Researcher: The target is a DUF5615 family PIN-like protein from a Dehalococcoidia bacterium.

Target sequence: MDSEAWDFAREHGYAIVSKDADFRDMAPRLGPPPKVIHLDVGNISTAGVAELLRANGQELPAFGGDGNALLVLSA

Starting nanobody, numbered sequentially along the chain: DVQLVESGGGSVQAGGSLRLSCAASGRTSSIEIMAWFRQAPGKEREFVVAINWNDGSASYADSVKGRFTISVDNAKDTVYLQMNSLKPEDTAVYYCAALALGPRGSEYLLYWGLGTQVTVSS

Structure prediction before any mutation:
Amino acid sequence: MDSEAWDFAREHGYAIVSKDADFRDMAPRLGPPPKVIHLDVGNISTAGVAELLRANGQELPAFGGDGNALLVLSA
Amino acid sequence: DVQLVESGGGSVQAGGSLRLSCAASGRTSSIEIMAWFRQAPGKEREFVVAINWNDGSASYADSVKGRFTISVDNAKDTVYLQMNSLKPEDTAVYYCAALALGPRGSEYLLYWGLGTQVTVSS
Repeated sequence: MDSEAWDFAREHGYAIVSKDADFRDMAPRLGPPPKVIHLDVGNISTAGVAELLRANGQELPAFGGDGNALLVLSA
Repeated sequence: DVQLVESGGGSVQAGGSLRLSCAASGRTSSIEIMAWFRQAPGKEREFVVAINWNDGSASYADSVKGRFTISVDNAKDTVYLQMNSLKPEDTAVYYCAALALGPRGSEYLLYWGLGTQVTVSS
């Protein structure tokens, strides 16, 4: 359930990384915590996610320190 | 849950080598991606390398390609970063990061280590 994953991340201070639009939509509505990193990509393998981190290597760490609830990453 | 502990940092002369380790503990069977980021003094944290935990394929930042090599020891739940031909510009705190599947199994949770200092003097 989306609420189960959300509550788990909130309780533990983790950021959620997902291509699921539900978390993208929840982030601005509910606010952090948790912060949400949305992967705006089609079908993507685990190797593809690793490459997405490489391609967005400055944006992701910068997001951790700002007040924004949502970061969208694309290739 | 998932905890990440970096080690292997230290001081070295330019041209030297260091090997960093990141030991994962807790719910390590959920880990799918491990990565290294670094933060030089006065700069934003930046990507260094990421590796697929299961098949060992890796993606490197251009600035370290050919000099740094990442590897995984799944038996020890540890990733290593072999850093060769070190330059003063590699001086930074190096952070291990992990993407592990969350409770639902369809999303990742992002975990960070506390960092280890690498200093390269000219």

Modeller: All structures and binding outcomes here are predicted by computation rather than measured.

Researcher: What does Leu110→Trp do in the nanobody's CDR3?

Modeller: Predicted binding is weaker. Leu110 makes a backbone hydrogen bond to Ala15 in a target strand, whereas the mutant cannot be placed on the target with confidence. The large indole may not fit beside that strand, but this is tentative without a reliable structure. The starting design remains the reference.

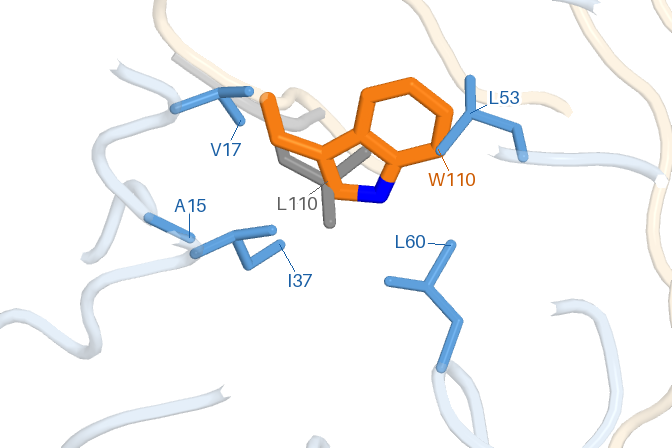
Leu110→Trp near target Ala15, Val17 and Leu60, with the old side chain gray, the new one orange and target residues blue. Dashes in these pictures mark polar contacts in a single prediction; the text follows the consensus of the predictions, so the two can differ.

Researcher: And Ser59→Ile, in CDR2?

Modeller: This mutant has stronger predicted binding and becomes the reference. Serine hydrogen-bonds to target Glu51 and touches Arg54. Isoleucine gives up the bond but lies against Ala50, Glu51 and Arg54 on that target helix. Covering the alanine and the carbon stems of the charged residues probably outweighs one polar contact.

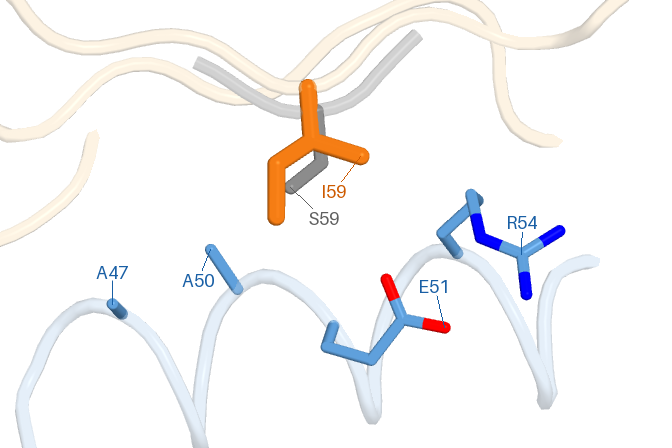
Ser59→Ile beside target Ala50, Glu51 and Arg54.

Researcher: How does Ala100→Leu fare in CDR3?

Modeller: Predicted binding is stronger, so Leu100 joins Ile59 in the reference. Alanine has no consistent contact, while leucine reaches Tyr14 in a target loop. The nanobody's Val2 also gains a backbone hydrogen bond to that tyrosine. A few contacts fade elsewhere, but enclosing the aromatic ring plausibly compensates.

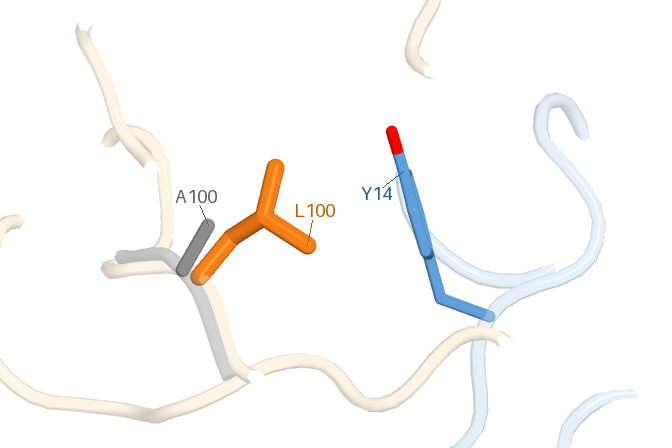
Ala100→Leu with target Tyr14.

Researcher: What about Ile33→Val, in CDR1?

Modeller: Predicted binding is essentially unchanged, and the reference keeps isoleucine. Ile33 spans target Thr46, Val49 and Ala50, while valine, one carbon smaller, retains only Ala50. The contacts leave unexplained why that loss costs so little.

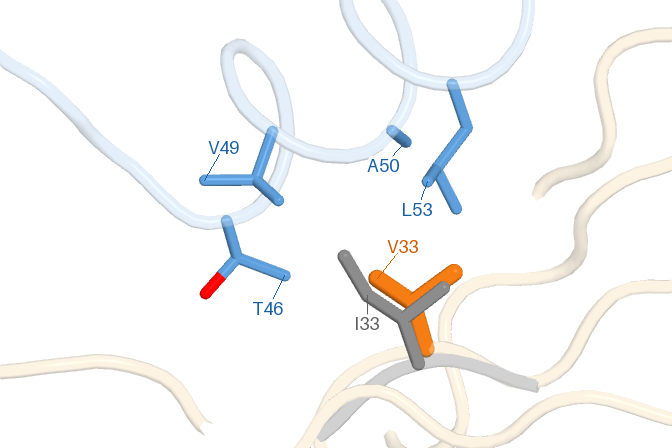
Ile33→Val near target Thr46, Val49 and Ala50.

Researcher: What happens with Leu109→Ala in CDR3?

Modeller: The mutant is predicted to bind much more weakly. Leucine sits against the target's Phe8, Tyr14 and Ile16, and alanine reaches only Tyr14. The nanobody's Asp1 and Val2 also lose their hydrogen bonds to Tyr14. A methyl group probably leaves this hydrophobic patch underfilled, so Leu109 stays.

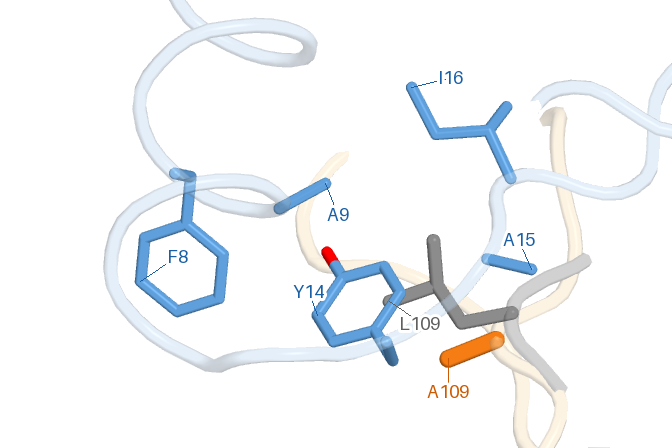
Leu109→Ala among target Phe8, Tyr14 and Ile16.

Researcher: And Glu32→Tyr, in CDR1?

Modeller: Predicted binding strengthens, and Tyr32 is carried forward. Both side chains hydrogen-bond to target Thr46, but tyrosine also rests against Thr46 and Val49. It likely helps by adding nonpolar contact at the start of this target helix while preserving the polar one.

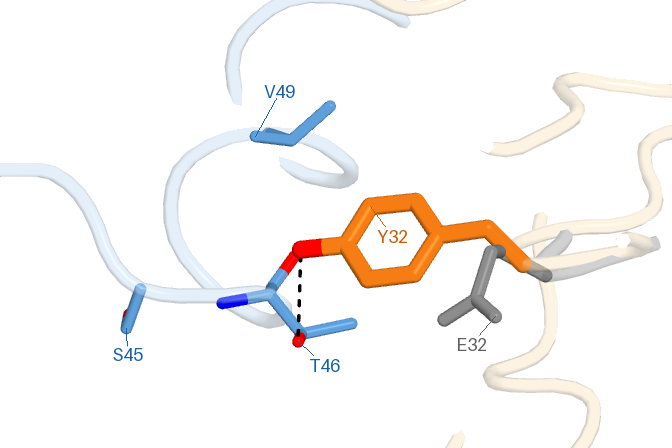
Glu32→Tyr beside target Thr46 and Val49.

Researcher: How does Ile59→Tyr compare?

Modeller: Its predicted binding is far weaker, so Ile59 stays. Tyrosine touches target Ala47 and Ala50, giving up isoleucine's contacts with Glu51 and Arg54. The nanobody's framework Phe47 also loses its backbone hydrogen bond to target Gly57. The long ring may disturb how the nanobody sits along the helix.

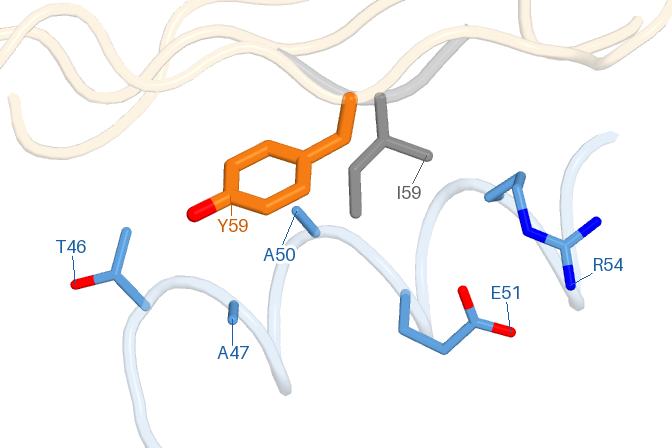
Ile59→Tyr near target Ala47, Ala50, Glu51 and Arg54.

Researcher: What does Arg104→Gln do in CDR3?

Modeller: It leaves predicted binding about the same, and Arg104 remains. Arginine touches target Met1 and Asp2 and forms salt bridges with Asp2 and Asp20. Glutamine instead contacts the target's Met1 and Ala5 and hydrogen-bonds to Glu4 and the Met1 backbone. These neutral bonds seem to substitute for the charge pairs.

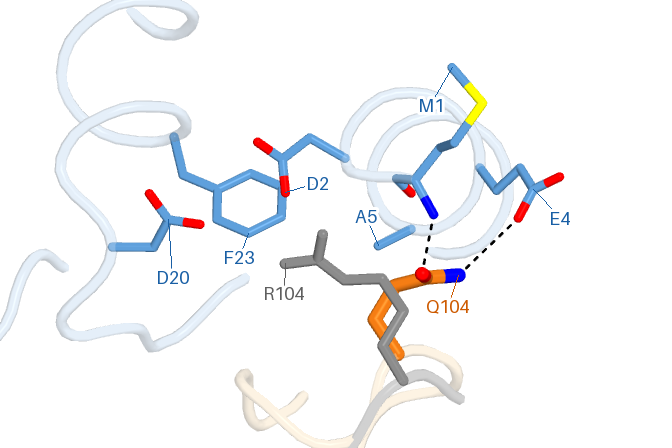
Arg104→Gln near target Met1, Asp2, Glu4 and Asp20.

Researcher: And Glu107→Leu, in the same loop?

Modeller: Much weaker binding is predicted, and glutamate is retained. It only grazes target Ala5, Ile16, Val17, Ser18 and Phe23, whereas leucine settles against Phe23. The nanobody's Ser106 gains backbone hydrogen bonds, but its Pro103 loses target Phe8, its Arg104 loses target Met1, and its Phe47 loses the bond to target Gly57. The new hydrophobic contact may pull CDR3 out of position.

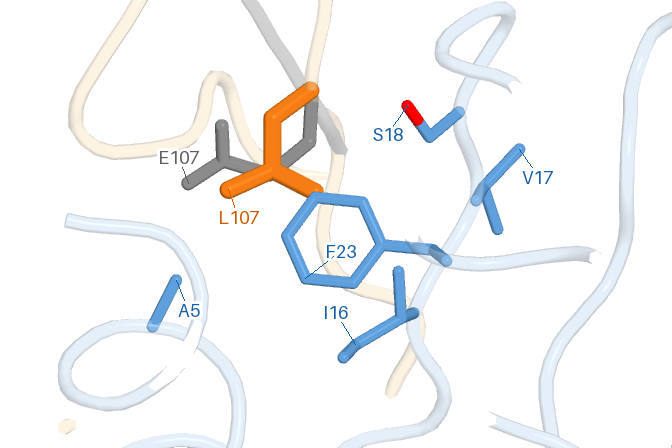
Glu107→Leu near target Ile16, Ser18 and Phe23.

Researcher: What about Arg104→Leu?

Modeller: Predicted binding weakens, so the reference is unchanged. Leucine touches target Met1 and Ala5, as glutamine does, but offers neither arginine's salt bridges nor glutamine's hydrogen bonds. Together the mutants suggest that this acidic corner favors a polar partner, charged or not.

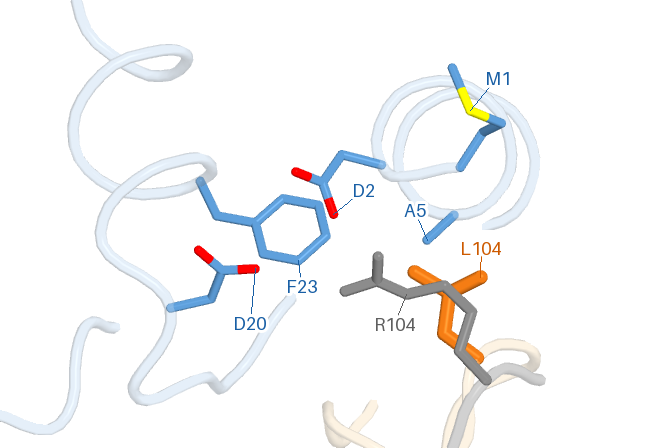
Arg104→Leu near target Met1, Asp2, Ala5 and Asp20.

Researcher: How does Leu109→Phe fare?

Modeller: It gives weaker predicted binding, and leucine stays. In this reference, Leu109 contacts target Phe8 and Tyr14. Phenylalanine adds Ala9 and Ile16, but the nanobody's Pro103 loses its contact with target Phe8. The ring may crowd a site that alanine underfills, so touching more residues need not mean fitting better.

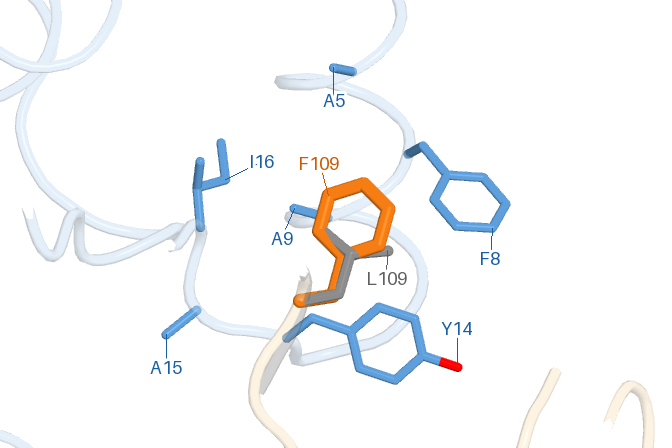
Leu109→Phe among target Phe8, Ala9, Tyr14 and Ile16.

Researcher: And Leu100→Met?

Modeller: Predicted binding is weaker than with leucine, which is kept. Both touch target Tyr14, but with methionine the nanobody's Asp1 loses its hydrogen bond and packing with that residue. Branched leucine may hold the surroundings of the tyrosine in place better than a flexible chain does.

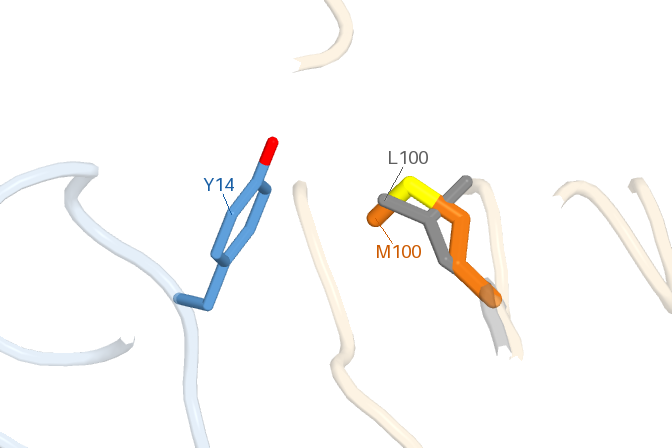
Leu100→Met with target Tyr14.

Researcher: What does Ile33→Val do now that the reference carries Tyr32?

Modeller: Here predicted binding is weaker, and Ile33 stays. Valine gives up steady contact with target Thr46, Val49 and Ala50 and merely brushes Val49 and Leu53. The backbone bond between nanobody Phe47 and target Gly57 also disappears. The same replacement is neutral beside Glu32, so its cost may depend on its neighbor.

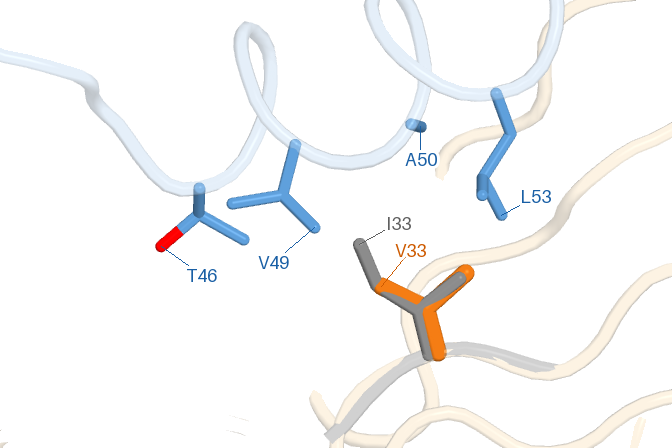
Ile33→Val near target Thr46, Val49, Ala50 and Leu53.

Researcher: What happens with Leu110→Ser?

Modeller: Predicted binding becomes far weaker, so leucine remains. In this reference, Leu110 touches target Leu60 as well as bonding to the Ala15 backbone. The mutant has no reliable bound structure. Serine has the same backbone groups, so the missing hydrophobic bulk is a possible cause.

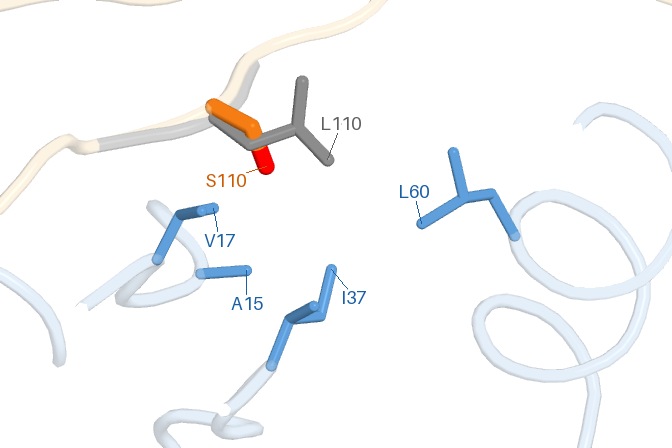
Leu110→Ser near target Ala15, Val17 and Leu60.

Researcher: And Leu100→Ala?

Modeller: Restoring alanine weakens predicted binding, and Leu100 is retained. The position loses its contact with target Tyr14, and the nanobody's Val2 loses its backbone bond to that residue. This mirrors the forward replacement and supports the idea that leucine helps enclose the tyrosine.

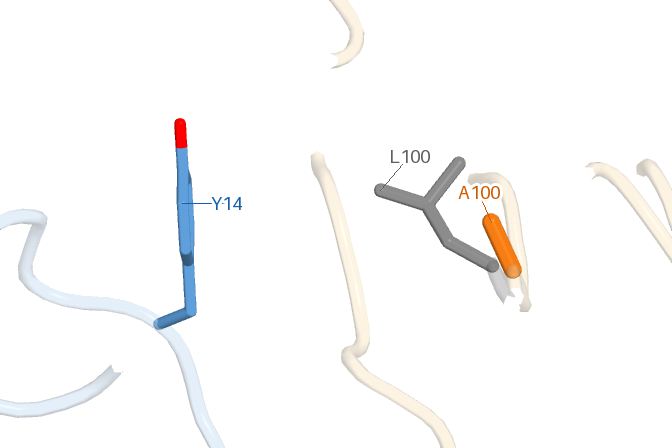
Leu100→Ala with target Tyr14.

Researcher: What about Tyr108→Arg, in CDR3?

Modeller: The prediction is for much weaker binding, so tyrosine stays. Arginine preserves the backbone hydrogen bond to target Val17 and the packing with Val17 and Val49. Its neighbors change, though: nanobody Tyr32 loses its bond to target Thr46 and its contact with Val49, and nanobody Leu99 leaves target Val17. The aromatic ring probably supports a cluster that a flexible, charged chain unsettles.

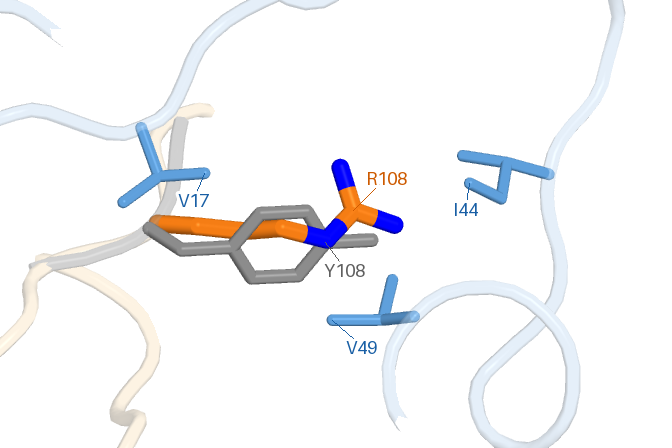
Tyr108→Arg near target Val17, Ile44 and Val49.

Researcher: How does Ile59→Ser compare?

Modeller: Predicted binding is far weaker with serine back, and isoleucine is kept. Contact with target Ala50 is lost, and only glancing contact with Glu51 and Arg54 remains. Taken with the tyrosine mutant, this points to a preference for a medium-sized aliphatic side chain.

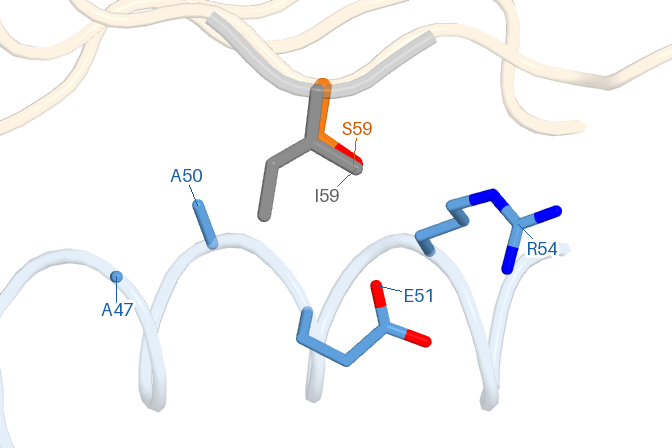
Ile59→Ser beside target Ala50, Glu51 and Arg54.

Researcher: And Leu110→Val?

Modeller: This mutant has much weaker predicted binding, so Leu110 stays. Leucine's contacts with target Ala15 and Leu60 give way to an uncertain placement. Since tryptophan and serine also fare worse, the site seems to depend on leucine's length and shape as well as its hydrophobicity.

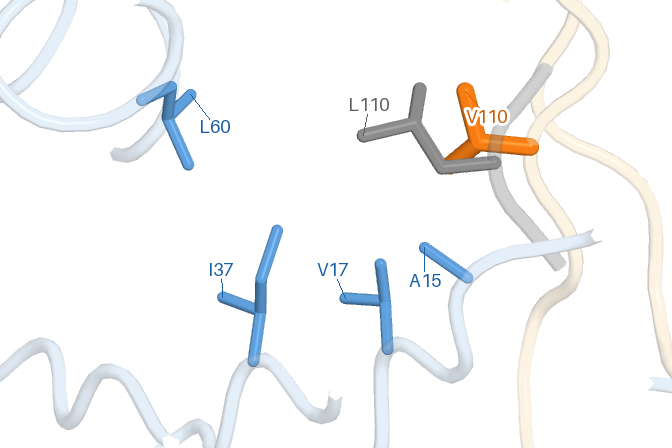
Leu110→Val near target Ala15, Ile37 and Leu60.

Researcher: What does Tyr111→Met do in CDR3?

Modeller: Predicted binding is stronger, and this mutant becomes the reference. Both residues lie against target Tyr14, with no contact changes elsewhere. Methionine might adapt more easily to the ring, but the contacts do not account for the gain.

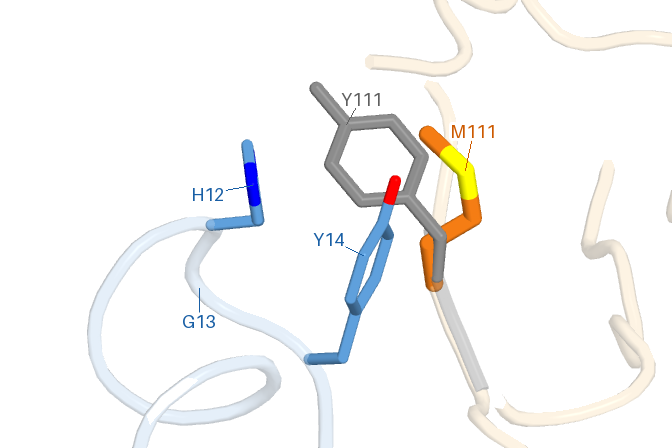
Tyr111→Met near target His12, Gly13 and Tyr14.

Researcher: Which design is best overall?

Modeller: The one carrying Glu32→Tyr/Ser59→Ile/Ala100→Leu/Tyr111→Met. Its predicted binding is far stronger than that of the starting nanobody, and its interface is modelled with confidence.

Final sequence: DVQLVESGGGSVQAGGSLRLSCAASGRTSSIYIMAWFRQAPGKEREFVVAINWNDGSAIYADSVKGRFTISVDNAKDTVYLQMNSLKPEDTAVYYCAALLLGPRGSEYLLMWGLGTQVTVSS

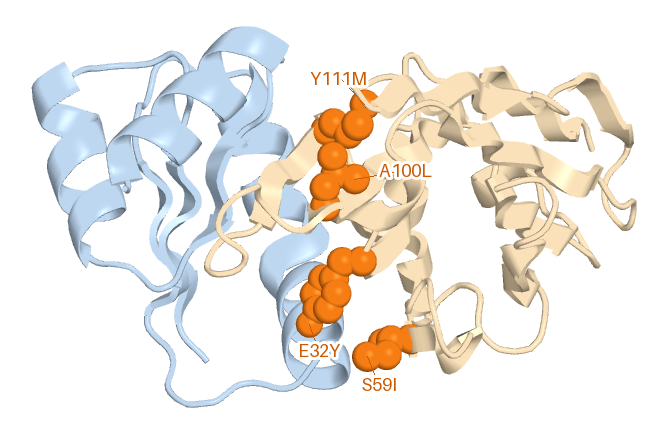
The whole final complex, with the target pale blue, the nanobody pale orange and side chains that differ from the start as orange spheres.

Researcher: What does this target want from a binder?

Modeller: The predictions favor a CDR3 that pairs with the target's strand, with backbone hydrogen bonds from nanobody Tyr108 to target Val17 and from nanobody Leu110 to target Ala15. Tyrosine is preferred over arginine at 108, and leucine over every alternative tried at 109 and 110. Around target Tyr14, they favor nanobody Leu100 and Met111, with Asp1 and Val2 supplying hydrogen bonds.

Along the target helix starting at Thr46, the nanobody does best with Tyr32, which both bonds and packs, and isoleucines at 33 and 59. Its framework residues Phe37, Arg45, Phe47 and Trp112 extend the interface toward target Gly57 and Pro61, although no replacement tests them. Nanobody position 104 suits polar arginine or glutamine, and 107 suits glutamate better than leucine.

The predictions argue against shrinking the nanobody's fitted aliphatic side chains, putting aromatic rings at 59, 109 or 110, placing leucine at 104 or 107, and accepting a new contact that displaces those around it.